A phenylalanine sits in a loop just past the end of a helix, an oily ring in a stretch of sequence crowded with aspartates and glutamates. It belongs to our target, a DUF3906 domain-containing protein from Bacillales.

Target sequence: MQRFLFEYEIISSGISREHSIVAKDEADAKNVAVERIADMEFTDVEDIKLGRLVKAIELKDTYYECEGCT

Starting nanobody: QVQLVESGGGLVQAGGSLRLSCAASGLTYTPSKMGWFRQAPGKEREFVAAIYLGGGTEYADSVKGRFTISRDNSKNTQYLQMNSLKPEDTAVYYCAARAYDEEYRYGYRSYWGQGTQVTVSS

This is the structural model for those sequences.
């Protein structure tokens, strides 16, 4: 399992932020990222523009790390 | 038509407490998630707290240990208990909810209240 850190923009407000997704690989992370970011931001999927992958970190000993925790 | 209405804001002395309420009406489905954001003058809106339908909670680091979120699903209402208030907690507090909408292409929609002012004087 890895943690993938993505940039994203909230279109309605113009705010840019980063969010991490825990997944087995980058493709799985991308498949779920926009919905999870919309859920976290309390907005709609159309309001989220997913940006670049900033980094990926392998998780060896941290099973219960919260996605989107700061 | 979905509406979220905040109440319980006001003026309080530093070290004091306030309890905010947010009632949601017009929802077909119980919200999967409810939460609070705040915006101080000249700053970007920031996350405060969230509570999931199953009872799990999340808090911003700046409010952990001082604020407690709860929900009453029978009334589609959430509460934010704010203790040990500081002047830097001064902001407009917005409630939010996410709920399934069977007519929405992506499933879940988000709804926001109009905000309630919290002012903490020193």
């Amino acid at each position: 399992m890895q943690r993938f850190l993505f940039e994203y923009e909230i279109i309605s407000s113009g705010i840019s932020r980063e969010h991490s997704i825990v997944a087995k690989d980058e493709a799985d992370a991308k498949n779920v990222a926009v919905e999870r970011i919309a859920d976290m931001e309390f907005t709609d999927v159309e309001d989220i523009k997913l940006g670049r992958l900033v980094k990926a970190i392998e998780l060896k000993d941290t099973y219960y790390e919260c996605e989107g925790c700061t | 038509q979905v509406q979220l209405v905040e109440s319980g804001g006001g003026l309080v002395q530093a070290g004091g407490s306030l309890r905010l309420s947010c009632a949601a009406s017009g929802l077909t489905y119980t919200p999967s998630k409810m939460g609070w954001f705040r915006q101080a003058p000249g700053k970007e809106r920031e996350f405060v707290a969230a509570i999931y339908l199953g009872g799990g909670t999340e808090y911003a680091d700046s409010v952990k240990g001082r604020f407690t979120i709860s929900r009453d699903n029978s009334k589609n209402t959430q509460y934010l208990q704010m203790n040990s208030l500081k002047p830097e907690d001064t902001a407009v507090y917005y409630c939010a909810a996410r709920a399934y909408d069977e007519e929405y292409r992506y499933g879940y929609r988000s709804y926001w209240g109009q905000g309630t002012q919290v002012t903490v004087s020193s």

None of these binders has been made or tested, and every structure and binding effect is a computed prediction. Residues are numbered sequentially along each chain, without an antibody scheme. All substitutions are in the nanobody, whose starting version is the first running best and has no reliably modelled pose.

## Positions 35 and 110

Predicted binding under Gly35Val and Ser110Tyr is impaired. The pair adds bulk to CDR1 and CDR3, but neither parent nor mutant docks convincingly, so contacts cannot say why.

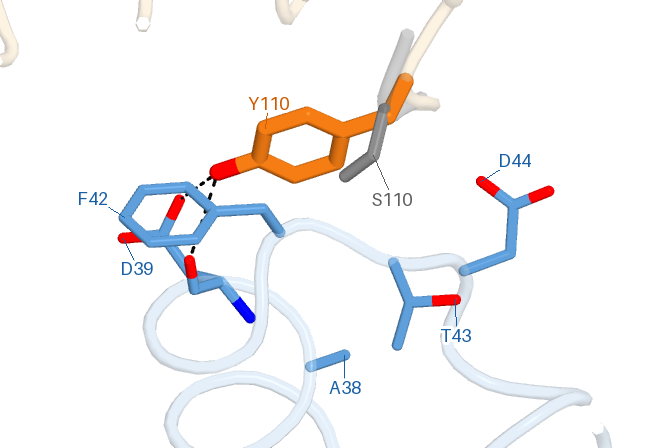
Ser110Tyr near target Asp39, Phe42 and Thr43, with the old side chain gray, the new one orange and target residues blue. Dashes in these pictures mark polar contacts in a single prediction; only those that persist from model to model count as bonds in the text.

## Positions 35 and 52

The computed affinity conferred by Gly35Val and Tyr52Glu trails that of the running best. Trading a CDR2 ring for an acid alongside the valine still gives no dependable pose to interpret.

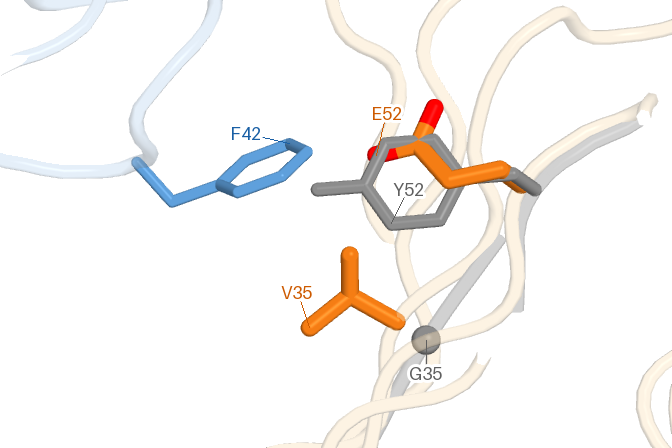
Gly35Val and Tyr52Glu with target Phe42, the old binder overlaid on the new pose.

## Positions 52 and 110

In the Tyr52Glu and Ser110Tyr mutant, the binder's modelled hold is stronger. A credible pose appears, with Tyr110 hydrogen-bonding to target Asp39 and resting against Asp39, Phe42 and Thr43. A ring tipped with a hydroxyl plausibly suits this half-oily, half-polar patch. Glu52 makes no lasting contact, though neither substitution is tested alone. Both carry forward.

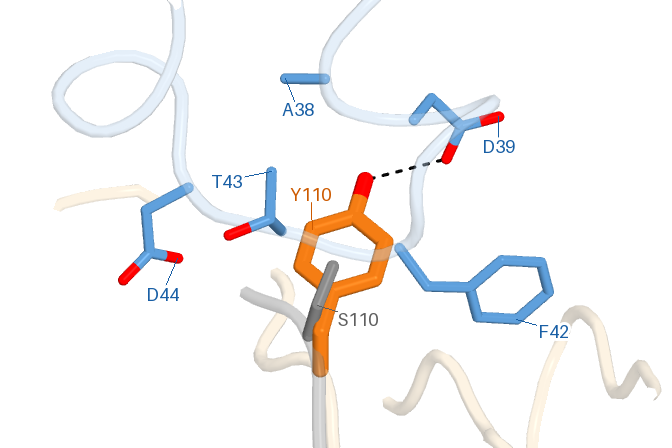
Ser110Tyr beside target Asp39, Phe42 and Thr43.

## Positions 35, 98, 105 and 110

Gly35Val, Arg98Asn, Arg105Thr and Tyr110Met yield a binder predicted to grip far less firmly than the running best. In CDR3, Arg98 had formed a salt bridge with target Asp39, and Arg105 with target Glu46. Neutral replacements cannot do that, and methionine lacks the hydroxyl of Tyr110. Any of these losses could explain why the pose becomes uncertain.

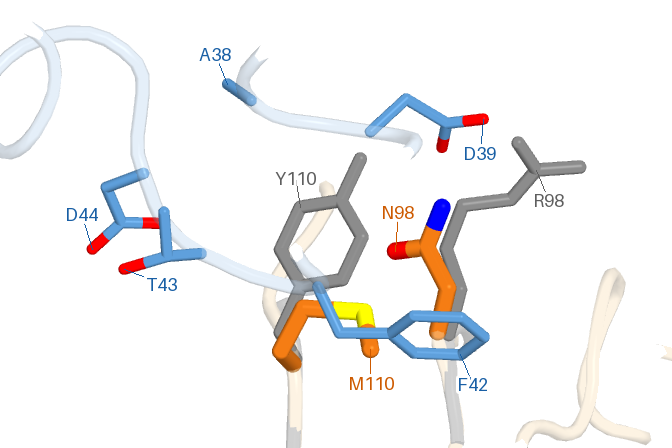
Tyr110Met and Arg98Asn overlaid on the earlier pose, near target Asp39 and Phe42.

## Positions 34 and 106

If Met34Ile and Tyr106Val are made, the binder is expected to bind worse. Met34 only grazed target Phe42, whereas Tyr106 lay against target Val45 and Glu46 and hydrogen-bonded to the latter. Valine is short and nonpolar, which may be why no clear pose survives.

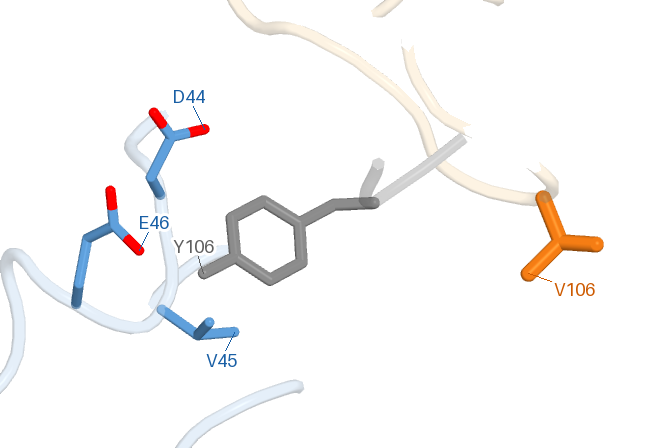
Tyr106Val overlaid on the earlier pose, by target Val45 and Glu46.

## Positions 33 and 106

Modelled binding under Lys33Met and Tyr106Met is severely impaired. Lys33 in CDR1 had paired with target Asp39 and leaned on Phe42. Methionines keep some reach but supply neither that charge nor the tyrosine's hydrogen bond to target Glu46, and the docking becomes unreliable.

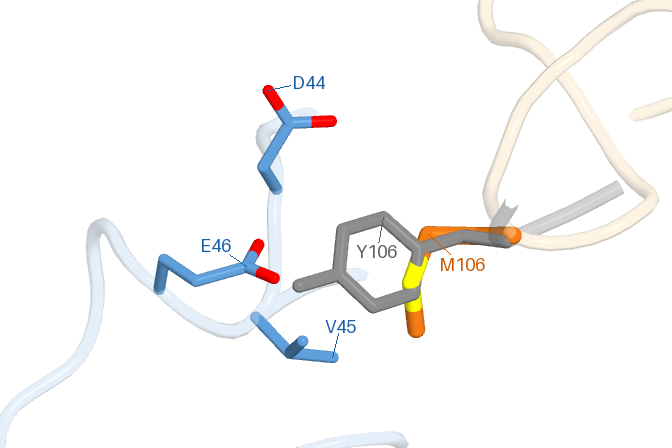
Tyr106Met with target Asp44, Val45 and Glu46.

## Positions 106 and 108

The predicted affinity conferred by Tyr106Arg and Tyr108Phe exceeds that of the running best. Arg106 replaces the tyrosine's packing and hydrogen bond with a salt bridge to target Glu46, suggesting that charge is useful here. Position 108 has no stable contact before or after, and binder Tyr104 stops packing against target Asp44. Both substitutions stay.

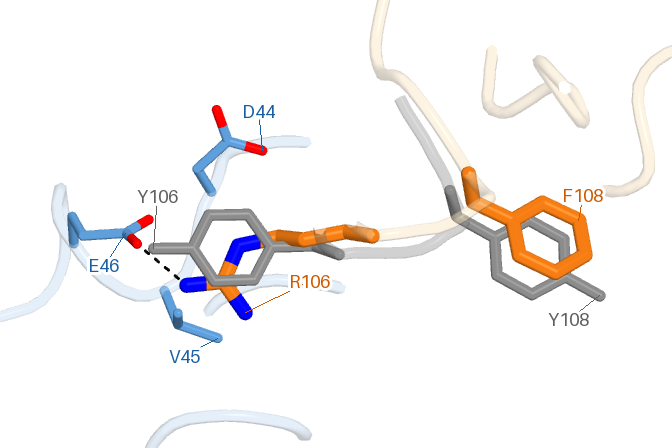
Tyr106Arg and Tyr108Phe near target Asp44, Val45 and Glu46.

## Positions 34, 35, 56 and 104

In the mutant carrying Met34Trp, Gly35Val, Gly56Asp and Tyr104Ser, the computed hold is stronger. The pose shifts, and Val35 presses on target Phe42, which glycine had only brushed. Arg106 gains salt bridges to Glu35 and Asp39 on the target helix.

Lys33 gives up its bridge to target Asp39 and its packing on Phe42, framework Phe37 leaves target Glu41, and position 104 loses its hydrogen bond to target Asp44. Trp34, Asp56 and Ser104 make no consistent contact. All four substitutions carry forward. Valine featured in earlier losing mutants, so any benefit from it probably depends on its surroundings.

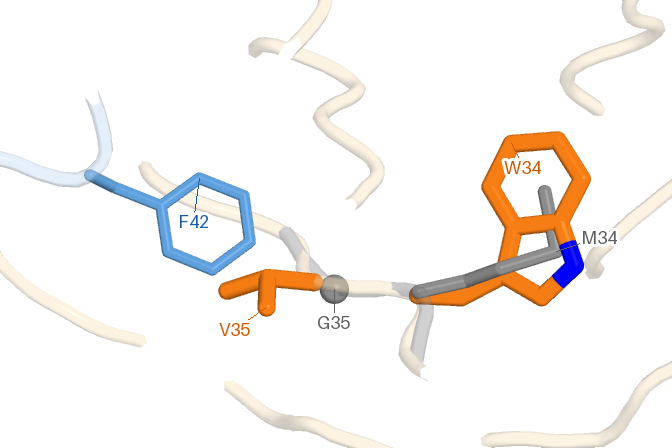
Gly35Val and Met34Trp with target Phe42, the old binder overlaid on the new pose.

## Positions 35 and 110 revisited

Val35Gly and Tyr110Ser yield a binder expected to grip much less firmly. Glycine hardly reaches target Phe42. Serine still touches Phe42 and Thr43 and hydrogen-bonds to their backbone, but loses the tyrosine's bonds to target Asp39 and Asp44.

As the pose moves, Arg106 loses its bridge to target Asp39 and Arg109 its bridge to target Asp44. Lys33 recovers its old contacts and framework Glu44 meets target Ile15, apparently too little to compensate.

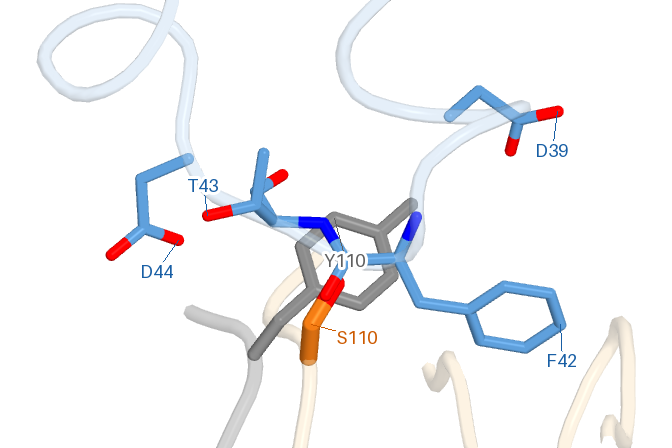
Tyr110Ser among target Asp39, Phe42, Thr43 and Asp44.

## Positions 106 and 110

If Arg106Ile and Tyr110Glu are made, predicted binding is far worse, with no trustworthy pose. Isoleucine cannot pair with target Glu35 or Asp39, and glutamate puts a negative charge where the tyrosine met target Asp39 and Asp44, probably inviting repulsion.

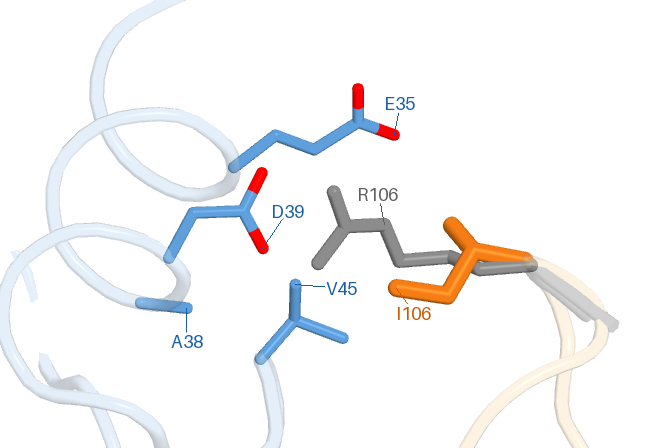
Arg106Ile overlaid on the earlier pose, near target Glu35, Asp39 and Val45.

## Positions 98, 106, 108 and 110

Computed binding under Arg98Ser, Arg106Ile, Phe108Leu and Tyr110Phe is heavily impaired, and the pose is unresolved. Arg98 and Phe108 had only glancing contacts, so likelier causes are the lost Arg106 salt bridges and the missing hydroxyl that bonded to target Asp39. Keeping a ring at 110 does not rescue this combination.

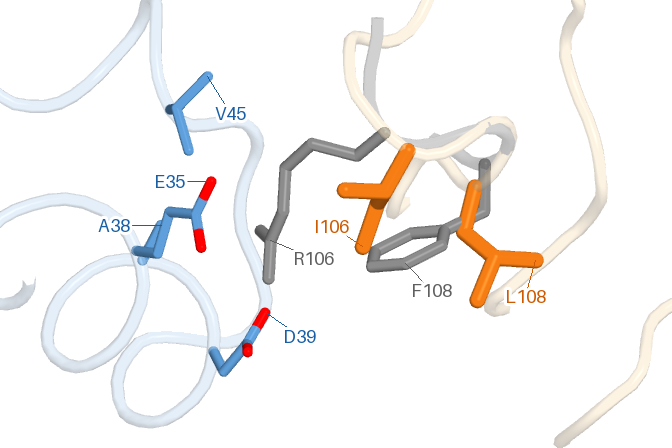
Arg106Ile and Phe108Leu overlaid on the earlier pose, near target Glu35 and Asp39.

## Positions 109 and 110

The modelled affinity conferred by Arg109Lys and Tyr110Ser falls far below that of the running best. Lysine keeps the charge that paired with target Asp44, but serine removes the ring lying across target Asp39, Phe42 and Thr43. With no reliable pose, the effects cannot be separated.

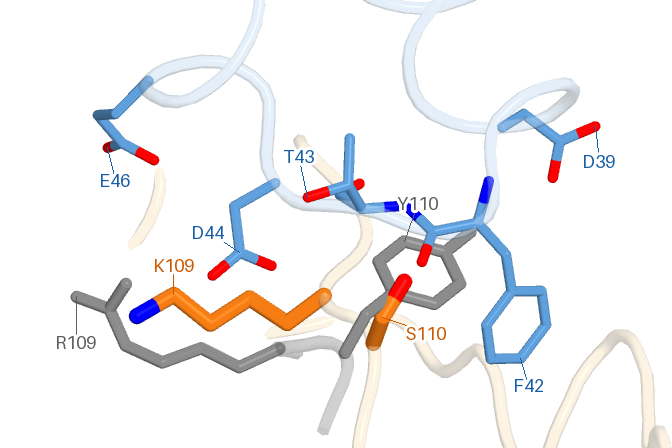
Tyr110Ser and Arg109Lys with target Asp39, Phe42 and Asp44.

## Positions 98 and 110

In the Arg98Glu and Tyr110Leu mutant, the predicted hold is much weaker. Arg98 only skimmed target Phe42, but reversing its charge near an acidic surface is probably costly. Leucine cannot reproduce the tyrosine's side-chain bond to target Asp39, and no convincing pose emerges.

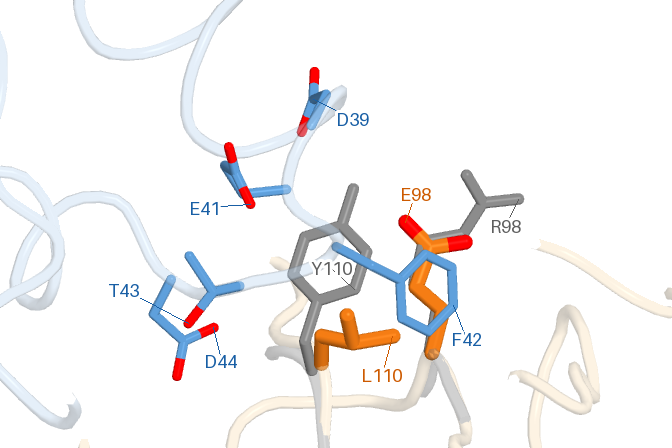
Tyr110Leu and Arg98Glu overlaid on the earlier pose, near target Asp39 and Phe42.

## Positions 30 and 101

Thr30Ser and Asp101Ser yield a binder computed to grip more firmly, and both are kept. Neither position, in CDR1 and CDR3 respectively, steadily touches the target before or after, so contacts do not explain the gain. Removing a negative charge might help against an acidic partner.

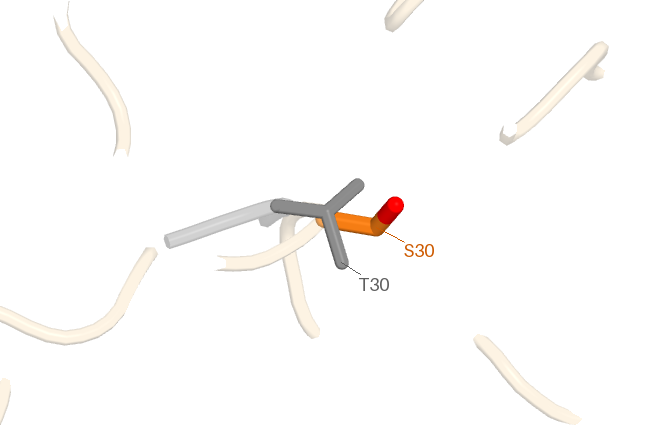
Thr30Ser, with no target residue close enough to draw.

## Positions 96 and 109

If Ala96Ile and Arg109Trp are made, the binder is expected to bind much worse. At the base of CDR3, Ala96 had nestled against target Phe42, while Arg109 lay against target Asp44. Isoleucine may crowd the ring, and tryptophan replaces a positive charge with bulk. The mutant does not dock dependably.

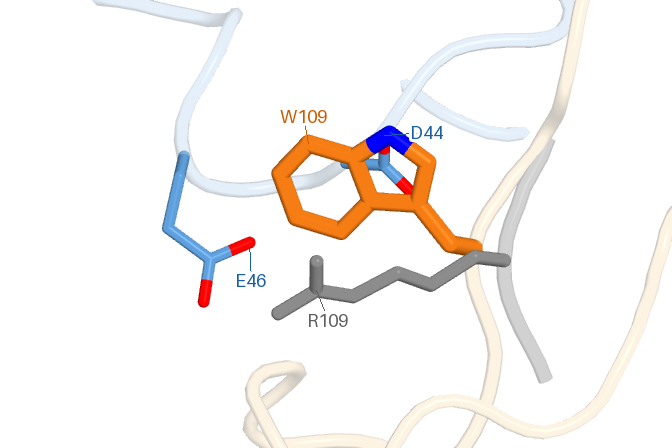
Arg109Trp near target Asp44 and Glu46.

## Positions 33, 98, 106 and 108

Predicted binding under Lys33Met, Arg98Ile, Arg106Pro and Phe108Leu is greatly impaired, leaving the pose in doubt. Lys33 and Phe108 had made only light contact, but Arg98 had packed against target Phe42 and Arg106 had bridged to target Glu35 and Asp39. Three positive charges disappear, and proline may also distort CDR3.

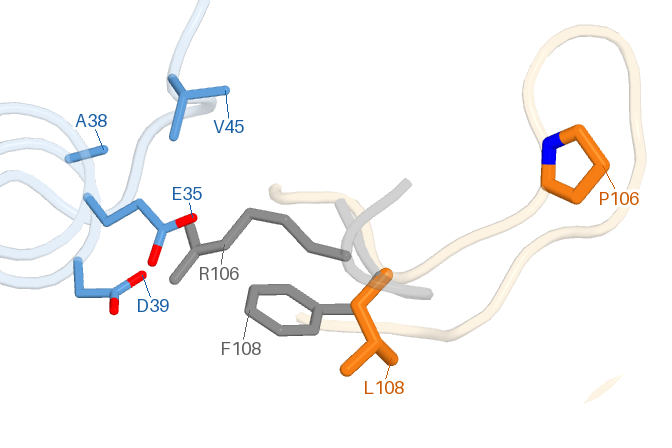
Arg106Pro and Phe108Leu overlaid on the earlier pose, near target Glu35 and Asp39.

## Positions 98 and 109

The computed affinity conferred by Arg98Asn and Arg109Pro lags far behind that of the running best. The arginines had rested on target Phe42 and Asp44 respectively. Shorter, neutral replacements probably sacrifice both packing and attraction, and no clear pose remains.

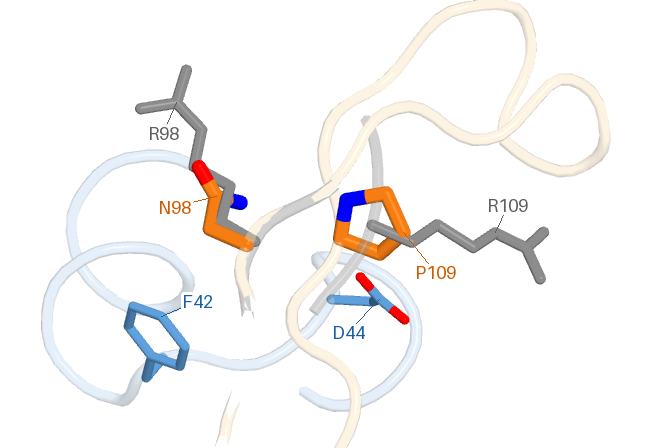
Arg98Asn and Arg109Pro overlaid on the earlier pose, by target Phe42 and Asp44.

## What this target wants

The best design overall is the mutant that added Thr30Ser and Asp101Ser. It also carries Met34Trp, Gly35Val, Tyr52Glu, Gly56Asp, Tyr104Ser, Tyr106Arg, Tyr108Phe and Ser110Tyr. It is predicted to bind far better than the start, with moderate confidence in its interface.

Final sequence: QVQLVESGGGLVQAGGSLRLSCAASGLTYSPSKWVWFRQAPGKEREFVAAIELGGDTEYADSVKGRFTISRDNSKNTQYLQMNSLKPEDTAVYYCAARAYSEESRRGFRYYWGQGTQVTVSS

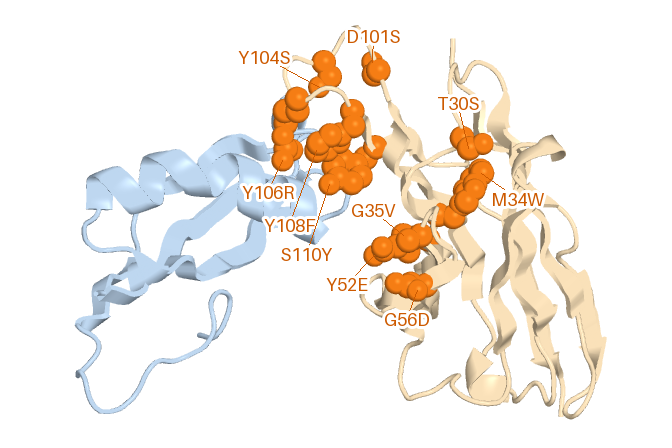
The final complex, with the target pale blue, the binder pale orange and side chains that differ from the start as orange spheres.

The predictions favor enclosing target Phe42. Binder Val35 and Ala96 supply compact nonpolar side chains, Phe37, Tyr110 and Trp112 supply rings, and Arg98 adds its long arm. Trp112 also hydrogen-bonds to the Phe42 backbone. Tyrosine looks best suited to position 110, where it combines packing with hydrogen bonds to target Asp39 and, through the backbone, Asp44.

Around that core, the models favor complementary charge: Arg106 pairs with target Glu35 and Asp39, Arg109 lies against target Asp44, and framework Glu44 bridges to target Arg17.

Because substitutions always came in groups, individual preferences remain inferences. Still, the predictions argue against replacing Tyr110, stripping arginines from positions 98, 106 and 109, enlarging Ala96, or putting acids or prolines where CDR3 meets the target.